Interviewer: The target is an HNH endonuclease 5 domain-containing protein from Hyphomicrobiales.

Target sequence: MTRWVCAFCGPTESKRTKEHLWPTSLYRRVVALLDGGEQKFWVASLDKALPNEPTIRDVCAVCNNGELSTLDNYVCQVFDRDFSVIRERGEKVELEFDYHLLKRWLLKMSYNSARINGSDVPVFQPVLPYIMGQGLSAGRNVKLFLEMTYPSEIPLEHTQAGMPTTVRPVANRVGFAGYETPTGMKLVRAVHLRSFSFLLAFLPTTASAGSSRAFVEEFLSCRPAARELRASMSRVALHCDGIDCWTSLKSGMTHRLRRK

Starting minibinder: MRRREKGPDGFDWHWDFIVTRDEAMYMLYAMLLPYVEAGDEEEGREHFREQAEKLPMLTREDLQIVRQSFLNALEAEQRRR

Predicted structure:
Amino acid sequence: MTRWVCAFCGPTESKRTKEHLWPTSLYRRVVALLDGGEQKFWVASLDKALPNEPTIRDVCAVCNNGELSTLDNYVCQVFDRDFSVIRERGEKVELEFDYHLLKRWLLKMSYNSARINGSDVPVFQPVLPYIMGQGLSAGRNVKLFLEMTYPSEIPLEHTQAGMPTTVRPVANRVGFAGYETPTGMKLVRAVHLRSFSFLLAFLPTTASAGSSRAFVEEFLSCRPAARELRASMSRVALHCDGIDCWTSLKSGMTHRLRRK
Amino acid sequence: MRRREKGPDGFDWHWDFIVTRDEAMYMLYAMLLPYVEAGDEEEGREHFREQAEKLPMLTREDLQIVRQSFLNALEAEQRRR
């Protein structure tokens, strides 16, 4: 057996496996809820849609079939219970969750996305032990938020019959952004599970406990409808008033919405 | 991280996602709206062709709906002037 480096556990002799961006079990759930038509996969770094989901081959079988599989199974259960239902604007939403299973899975998704796109990969190094269930302290520099995304009604004056009348949060997204604060540019990562938009905001590694509160307050000033999810919580209640899904999508297309 | 132009929500997102037909049609249409505002039919048609190649899930019929929607919007904008 040949020694190599697993993306999650480091040096290993375990068998190499293929890792999809989205777990197969979750991808199938999403596709089963879509209304016909051919689906493609948009990749921001390529600025186009591909016929197949990206994959990477840097995860060992022990990780893939062990802790990572446990995280995937948990999120699939929450998907069937909650994420599978599109929430309408203003709807009261309650979500029961296991904070650490959810946060670990969201970080795993963001890390897979980062490795596929080659963007911000080193940011994840300190949180790998947390993702793999090895204690709680490594996860403290990442704050978790939930924001609800609701369907957009699109004005259709002058459009041809056959244009869609709404844009609904029917599928999943993973991504990242920079945002400006008085203390500099910060990194946020997102995983959208239909109507549920989860945001992971990364503190600087030198942040103190006092600066953590200020950091959360700064983030919430940029996203006032978001709710922080904390380790002491097992449920959250909020209204589906965060962002319409068309505005959310357009925010990843700004360069494409101008004349040349 | 390098600063980029903010989107409508104040963030410069980079998304990877399962793109549906409806989303692709709206993405393509939205890319044409600046040309409607400017009254640039010829440039708008060229831009349409370039961007449509990036959205291979759209059928010929889908593309015709988007193109005609662009032309309808352009005509209406010209009348308002």

Designer: All structures and binding outcomes here are computed predictions rather than measurements.

Interviewer: The binder's loop residue Met1 rests against target Ala177 and Leu187, while its Lys6 grazes Glu180 and Thr254. Would p.Met1Phe/p.Lys6Gln be preferred over the starting design?

Designer: No, neither is predicted to bind better. Phe1 extends its contact to target Phe176 and Gly178, and Gln6 only brushes Thr254. Extra packing at the chain's tip seems to add little, so the starting design remains the parent sequence.

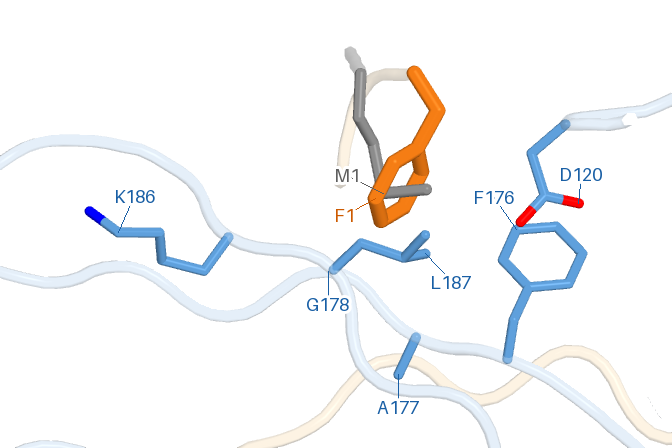
The p.Met1Phe site near target Phe176, Ala177, Gly178 and Leu187, with the old side chain gray, the new one orange and target residues blue. Throughout, dashed lines are the polar contacts of just the one model drawn; the text counts only contacts that most of the models share.

Interviewer: Binder Ala73, in the third helix, skims target His158. Briefly, p.Lys6Arg/p.Ala73Val and binding?

Designer: No predicted effect. Arg6 settles against target Glu180 and Val73 against His158, but binder Asn72 stops packing against that histidine and Met25 leaves target Met163. Gains and losses may cancel.

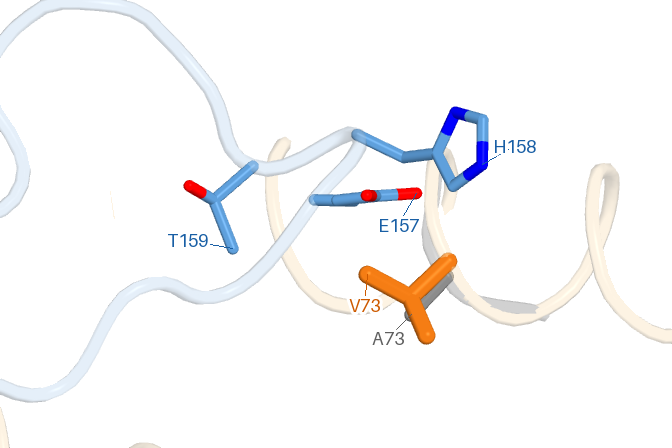
The p.Ala73Val substitution beside target Glu157, His158 and Thr159.

Interviewer: In the binder's loops, Asp12 hydrogen-bonds to the backbone of target Gly178, and Pro56 leans on target Lys40. Does p.Asp12Leu/p.Pro56Glu help or harm?

Designer: Neither, in the model. Leucine's side chain cannot hydrogen-bond and makes only glancing contacts, while Glu56 forms a backbone hydrogen bond to Lys40. The bond to Gly178 looks dispensable, though the second substitution could be compensating.

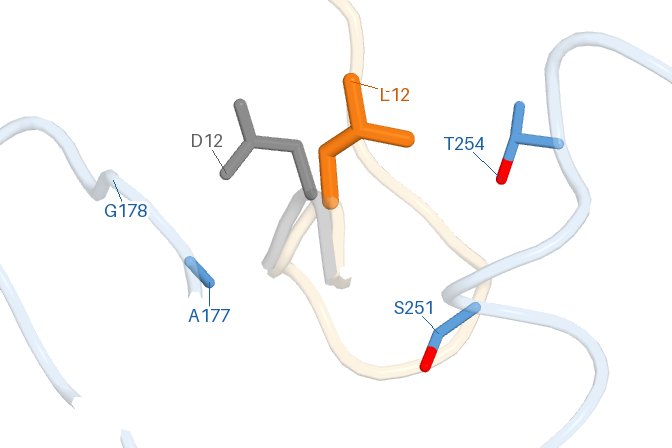
The p.Asp12Leu substitution among target Ala177, Gly178, Ser251 and Thr254.

Interviewer: Binder Arg21, in the first helix, grazes target Gly162 and Pro164. Glu43, in the second, forms a salt bridge with target Arg259. Would p.Arg21Asn/p.Glu43Met beat the parent sequence?

Designer: No, they are expected to bind similarly. Asn21 just reaches target Glu38, Met43 has no stable partner, and binder Asp40 also loses its bridge to Arg259. These charge pairs probably contribute little, as is common where water competes for them.

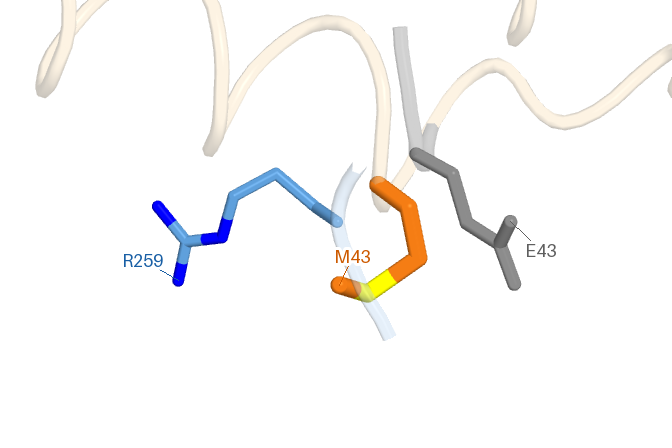
The p.Glu43Met substitution with target Arg259.

Interviewer: Gln68, in the binder's third helix, lies against target Gln160. What does p.Gln68Tyr do for binding?

Designer: Essentially nothing, by prediction. Tyrosine meets the same glutamine, and its larger ring finds no additional partner.

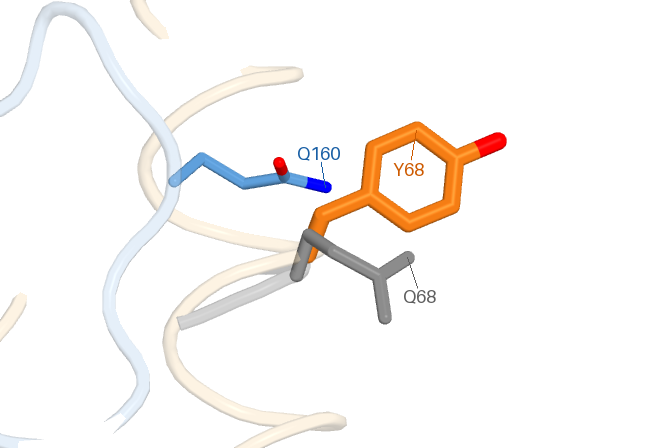
The p.Gln68Tyr substitution next to target Gln160.

Interviewer: One turn along, binder Asn72 contacts target His158 and hydrogen-bonds to its backbone and to Gln160. Tell me plainly whether p.Asn72Leu helps or harms.

Designer: Neither, really, as modelled. Leu72 gives up those bonds and rests against Gln160. Binder Tyr26 also loses contact with target Leu156 and its bond to the Thr165 backbone. These interactions appear nonessential.

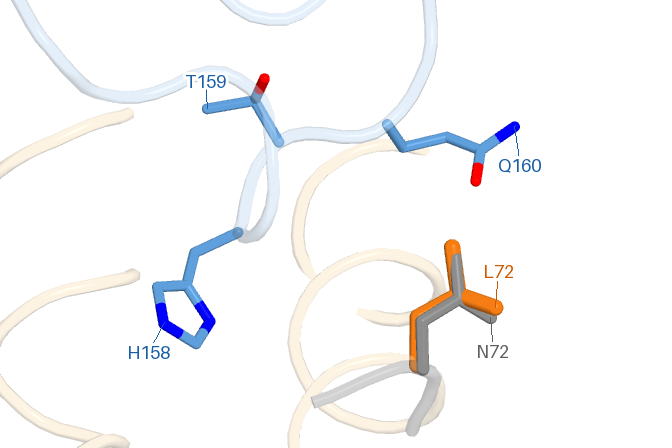
The p.Asn72Leu substitution alongside target His158, Thr159 and Gln160.

Interviewer: The binder's loop residue Pro8 sits against target Thr247, Lys250 and Ser251. Would p.Pro8Tyr/p.Ala73Gly, which also removes the methyl group near target His158, be preferred?

Designer: No, the predictions are about level. Tyr8 contacts target Lys250 and Leu257 and makes a backbone hydrogen bond to Ser251, apparently trading one set of contacts for another. Gly73 still skims His158. With valine also tolerated, position 73 seems permissive.

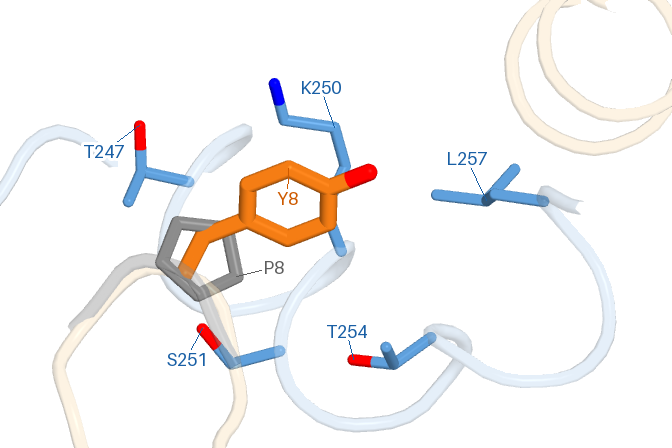
The p.Pro8Tyr substitution with target Thr247, Lys250, Ser251, Thr254 and Leu257.

Interviewer: In the same binder loop, Glu5 contacts target Thr254 and forms a salt bridge with Arg258. Briefly, p.Glu5Tyr and binding?

Designer: No computed effect. Tyr5 lies against target Thr254, His255 and Arg258, with a backbone hydrogen bond to Thr254. Aromatic packing may simply replace the charge pair. The parent sequence is still the starting design.

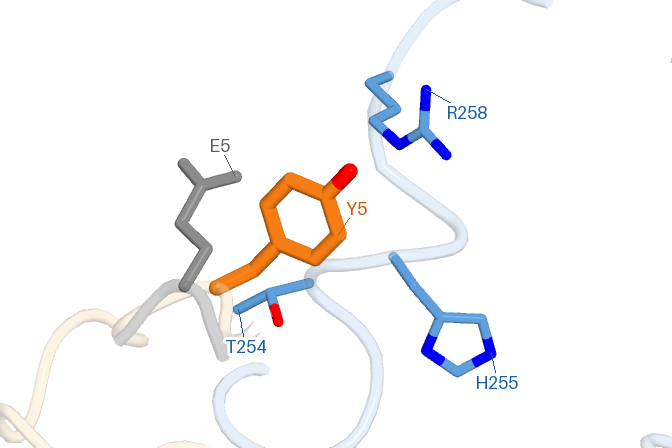
The p.Glu5Tyr substitution near target Thr254, His255 and Arg258.

Interviewer: Tyr26, in the binder's first helix, touches target Ile154, Leu156, Met163, Pro164, Val167 and Trp246, and hydrogen-bonds to the backbone of Pro164 and Thr165. Does p.Tyr26Leu help or harm?

Designer: It helps, according to the prediction, and becomes the parent sequence. Leu26 loses the hydrogen bonds but keeps target Ile154, Pro164, Val167 and Trp246 and adds Leu249. Nearby, binder Tyr29 gains contact with target Trp246, and Ala30 with Lys250. A smaller, nonpolar side chain probably suits this hydrophobic pocket and lets the helix seat better. The gain comes despite binder Glu5 losing its bridge to target Arg258 and Asp9 its bonds to Ser251.

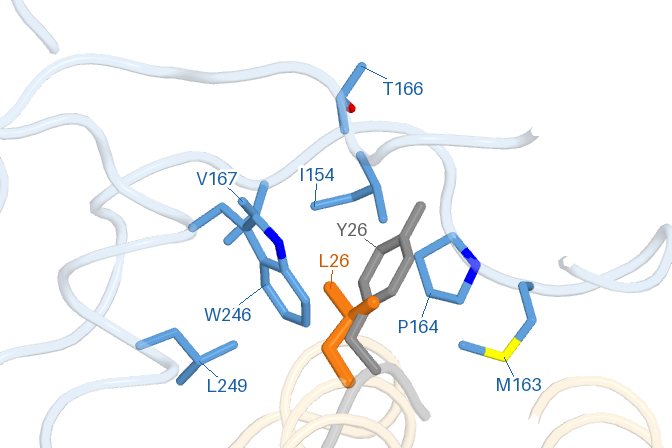
The p.Tyr26Leu substitution surrounded by target Ile154, Met163, Pro164, Thr166, Val167, Trp246 and Leu249.

Interviewer: Phe17, on the binder's strand, pairs backbones with target Trp42 and contacts Trp42, Arg173 and Leu249. Binder Asp22, in the first helix, touches target Pro164. Would p.Phe17Met/p.Asp22Glu be preferred over the new parent sequence?

Designer: Yes, it is predicted to bind better, and both substitutions carry forward. Met17 keeps the backbone pairing but packs only against Arg173, while Glu22 stays on Pro164. Next door, binder Ile18 gains contact with target Trp22 and Ala171 and a backbone hydrogen bond with Asn172. Flexible methionine may let the strand settle more closely, and glutamate generally suits helices better than aspartate, but neither can be credited alone.

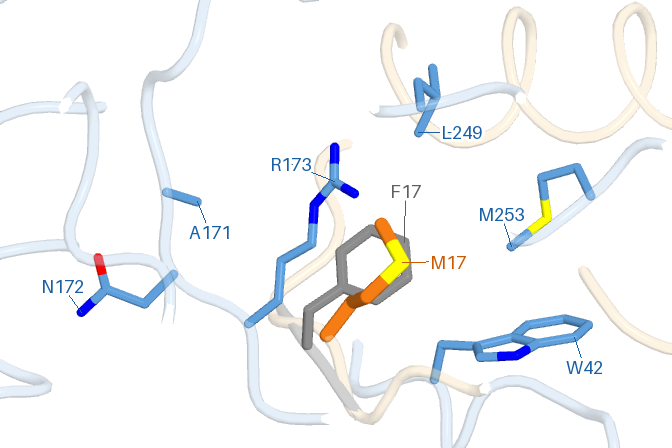
The p.Phe17Met substitution amid target Trp42, Ala171, Asn172, Arg173, Leu249 and Met253.

Interviewer: On that strand, binder Asp16 touches target Leu21, hydrogen-bonds to Ser113, Asn117 and the Ala44 backbone, and pairs backbones with Val174. Binder Val19 pairs with target Lys40 and rests on Trp42. Briefly, p.Asp16Val/p.Val19Leu and binding?

Designer: It severely impairs predicted binding, so the parent sequence stays. Val16 keeps the backbone pairing and contacts target Leu21, Val43 and Pro54, but its side chain cannot hydrogen-bond. The binder shifts, losing Pro8's contacts with target Thr247 and Lys250 and Asp9's salt bridge to Arg223. Leu19 retains its partners, so the lost polar bonds at position 16 are the likelier cause, although the added bulk at 19 could contribute.

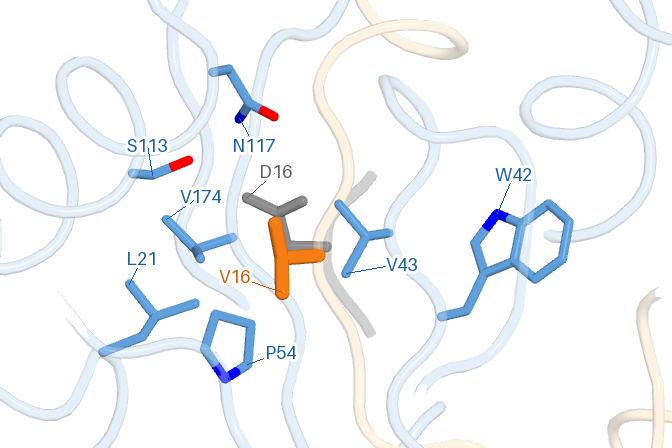
The p.Asp16Val substitution with target Leu21, Trp42, Val43, Pro54, Ser113, Asn117 and Val174.

Interviewer: In the current parent sequence, binder Glu43 forms its salt bridge with target Arg258. Does p.Glu43Ile help or harm?

Designer: Neither, in the prediction. Ile43 loses the bridge and only brushes target Arg259. As the earlier methionine variant suggested, this position seems not to need a charge.

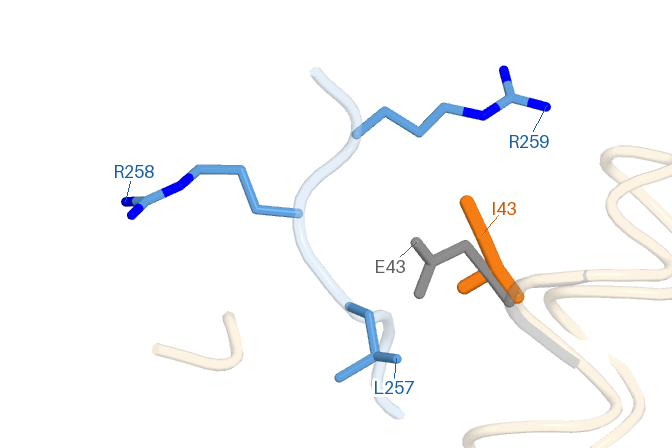
The p.Glu43Ile substitution beside target Leu257, Arg258 and Arg259.

Interviewer: Binder Asp16 has the polar partners just described, and Glu22 touches target Pro164. Would p.Asp16Ser/p.Glu22Ala be preferred?

Designer: No, neither sequence has a predicted edge. Ser16 loses target Ser113 and Leu21, but contacts Phe41 and preserves the bonds to Ala44, Asn117 and Val174. Ala22 still touches Pro164. Set beside the valine variant, this suggests that position 16 needs hydrogen bonding more than negative charge.

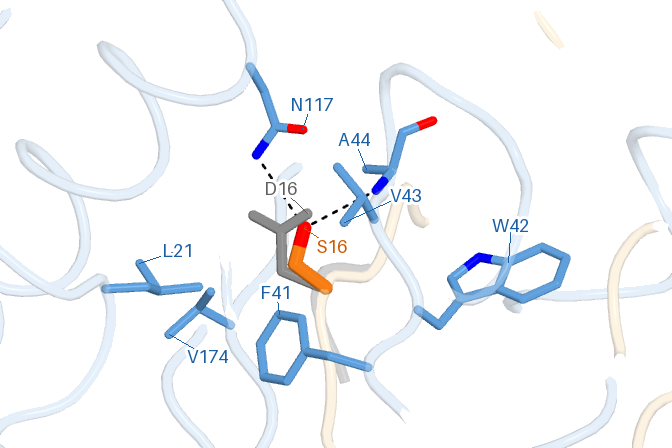
The p.Asp16Ser substitution among target Leu21, Phe41, Trp42, Val43, Ala44, Asn117 and Val174.

Interviewer: In the binder's opening loop, Arg4 grazes target His255, and Asp12 bonds to the target's Gly178 backbone. What does p.Arg4Phe/p.Asp12Arg do for binding?

Designer: It has no appreciable modelled effect. Phe4 skims target Glu180, and Arg12 trades the Gly178 bond for contact with His255. Even a charge reversal is tolerated in this pairing, suggesting that the loop can adapt.

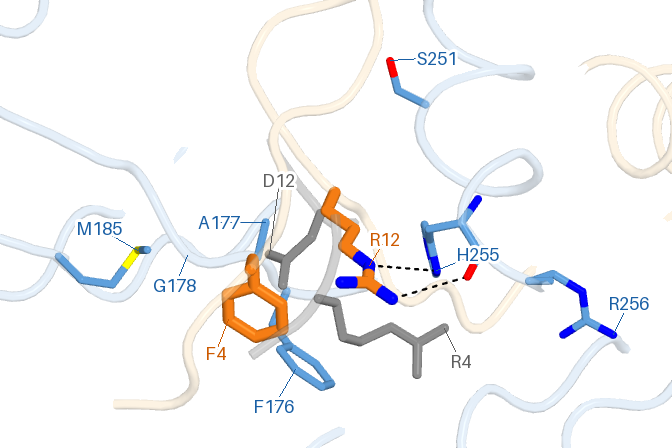
The p.Arg4Phe/p.Asp12Arg variant with target residues including Phe176, Gly178, Ser251, His255 and Arg256.

Interviewer: Which design is best overall?

Designer: The one carrying p.Phe17Met/p.Asp22Glu/p.Tyr26Leu. It is predicted to bind far better than the starting design, with a confidently modelled interface.

Final sequence: MRRREKGPDGFDWHWDMIVTREEAMLMLYAMLLPYVEAGDEEEGREHFREQAEKLPMLTREDLQIVRQSFLNALEAEQRRR

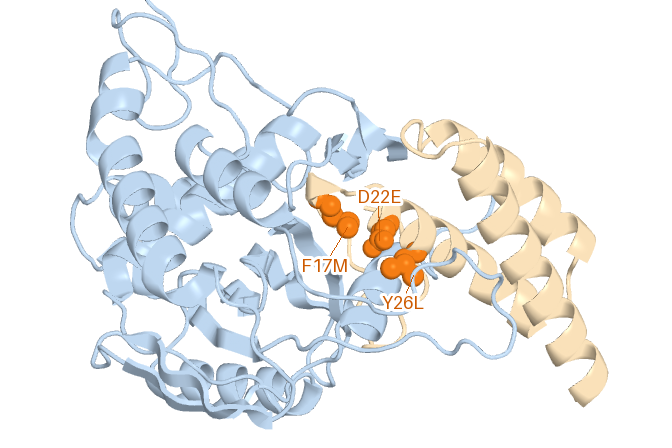
The whole final complex, with the target pale blue, the binder pale orange and side chains that differ from the start as orange spheres.

Interviewer: What does this target want from a binder?

Designer: The predictions favor a binder strand, residues 14 to 19, that pairs backbones with the target's strands at Lys40 to Ala44 and Asn172 to Phe176. Binder Phe11, Trp13 and Trp15 lay aromatic rings across a surface including target Ala177, Val188 and Ala190, and Ile18 nestles by Trp22, Tyr27 and Phe41. Those side chains are never varied, so their importance is inferred from contacts.

On the binder's first helix, the predictions favor leucine over tyrosine at 26, facing target Ile154, Val167, Trp246 and Leu249, with Met27 and Met31 against Trp42 and Met253. Methionine at 17 and glutamate at 22 are favored as a pair, though alanine at 22 is tolerated alongside serine at 16.

Binder position 16 appears to need a small hydrogen-bonding side chain, aspartate or serine, to reach target Asn117 and the Ala44 backbone. Avoid valine there, at least together with leucine at 19. Expect little from extra bulk in the opening loop or third helix, or from salt bridges to the target's Arg258 and Arg259.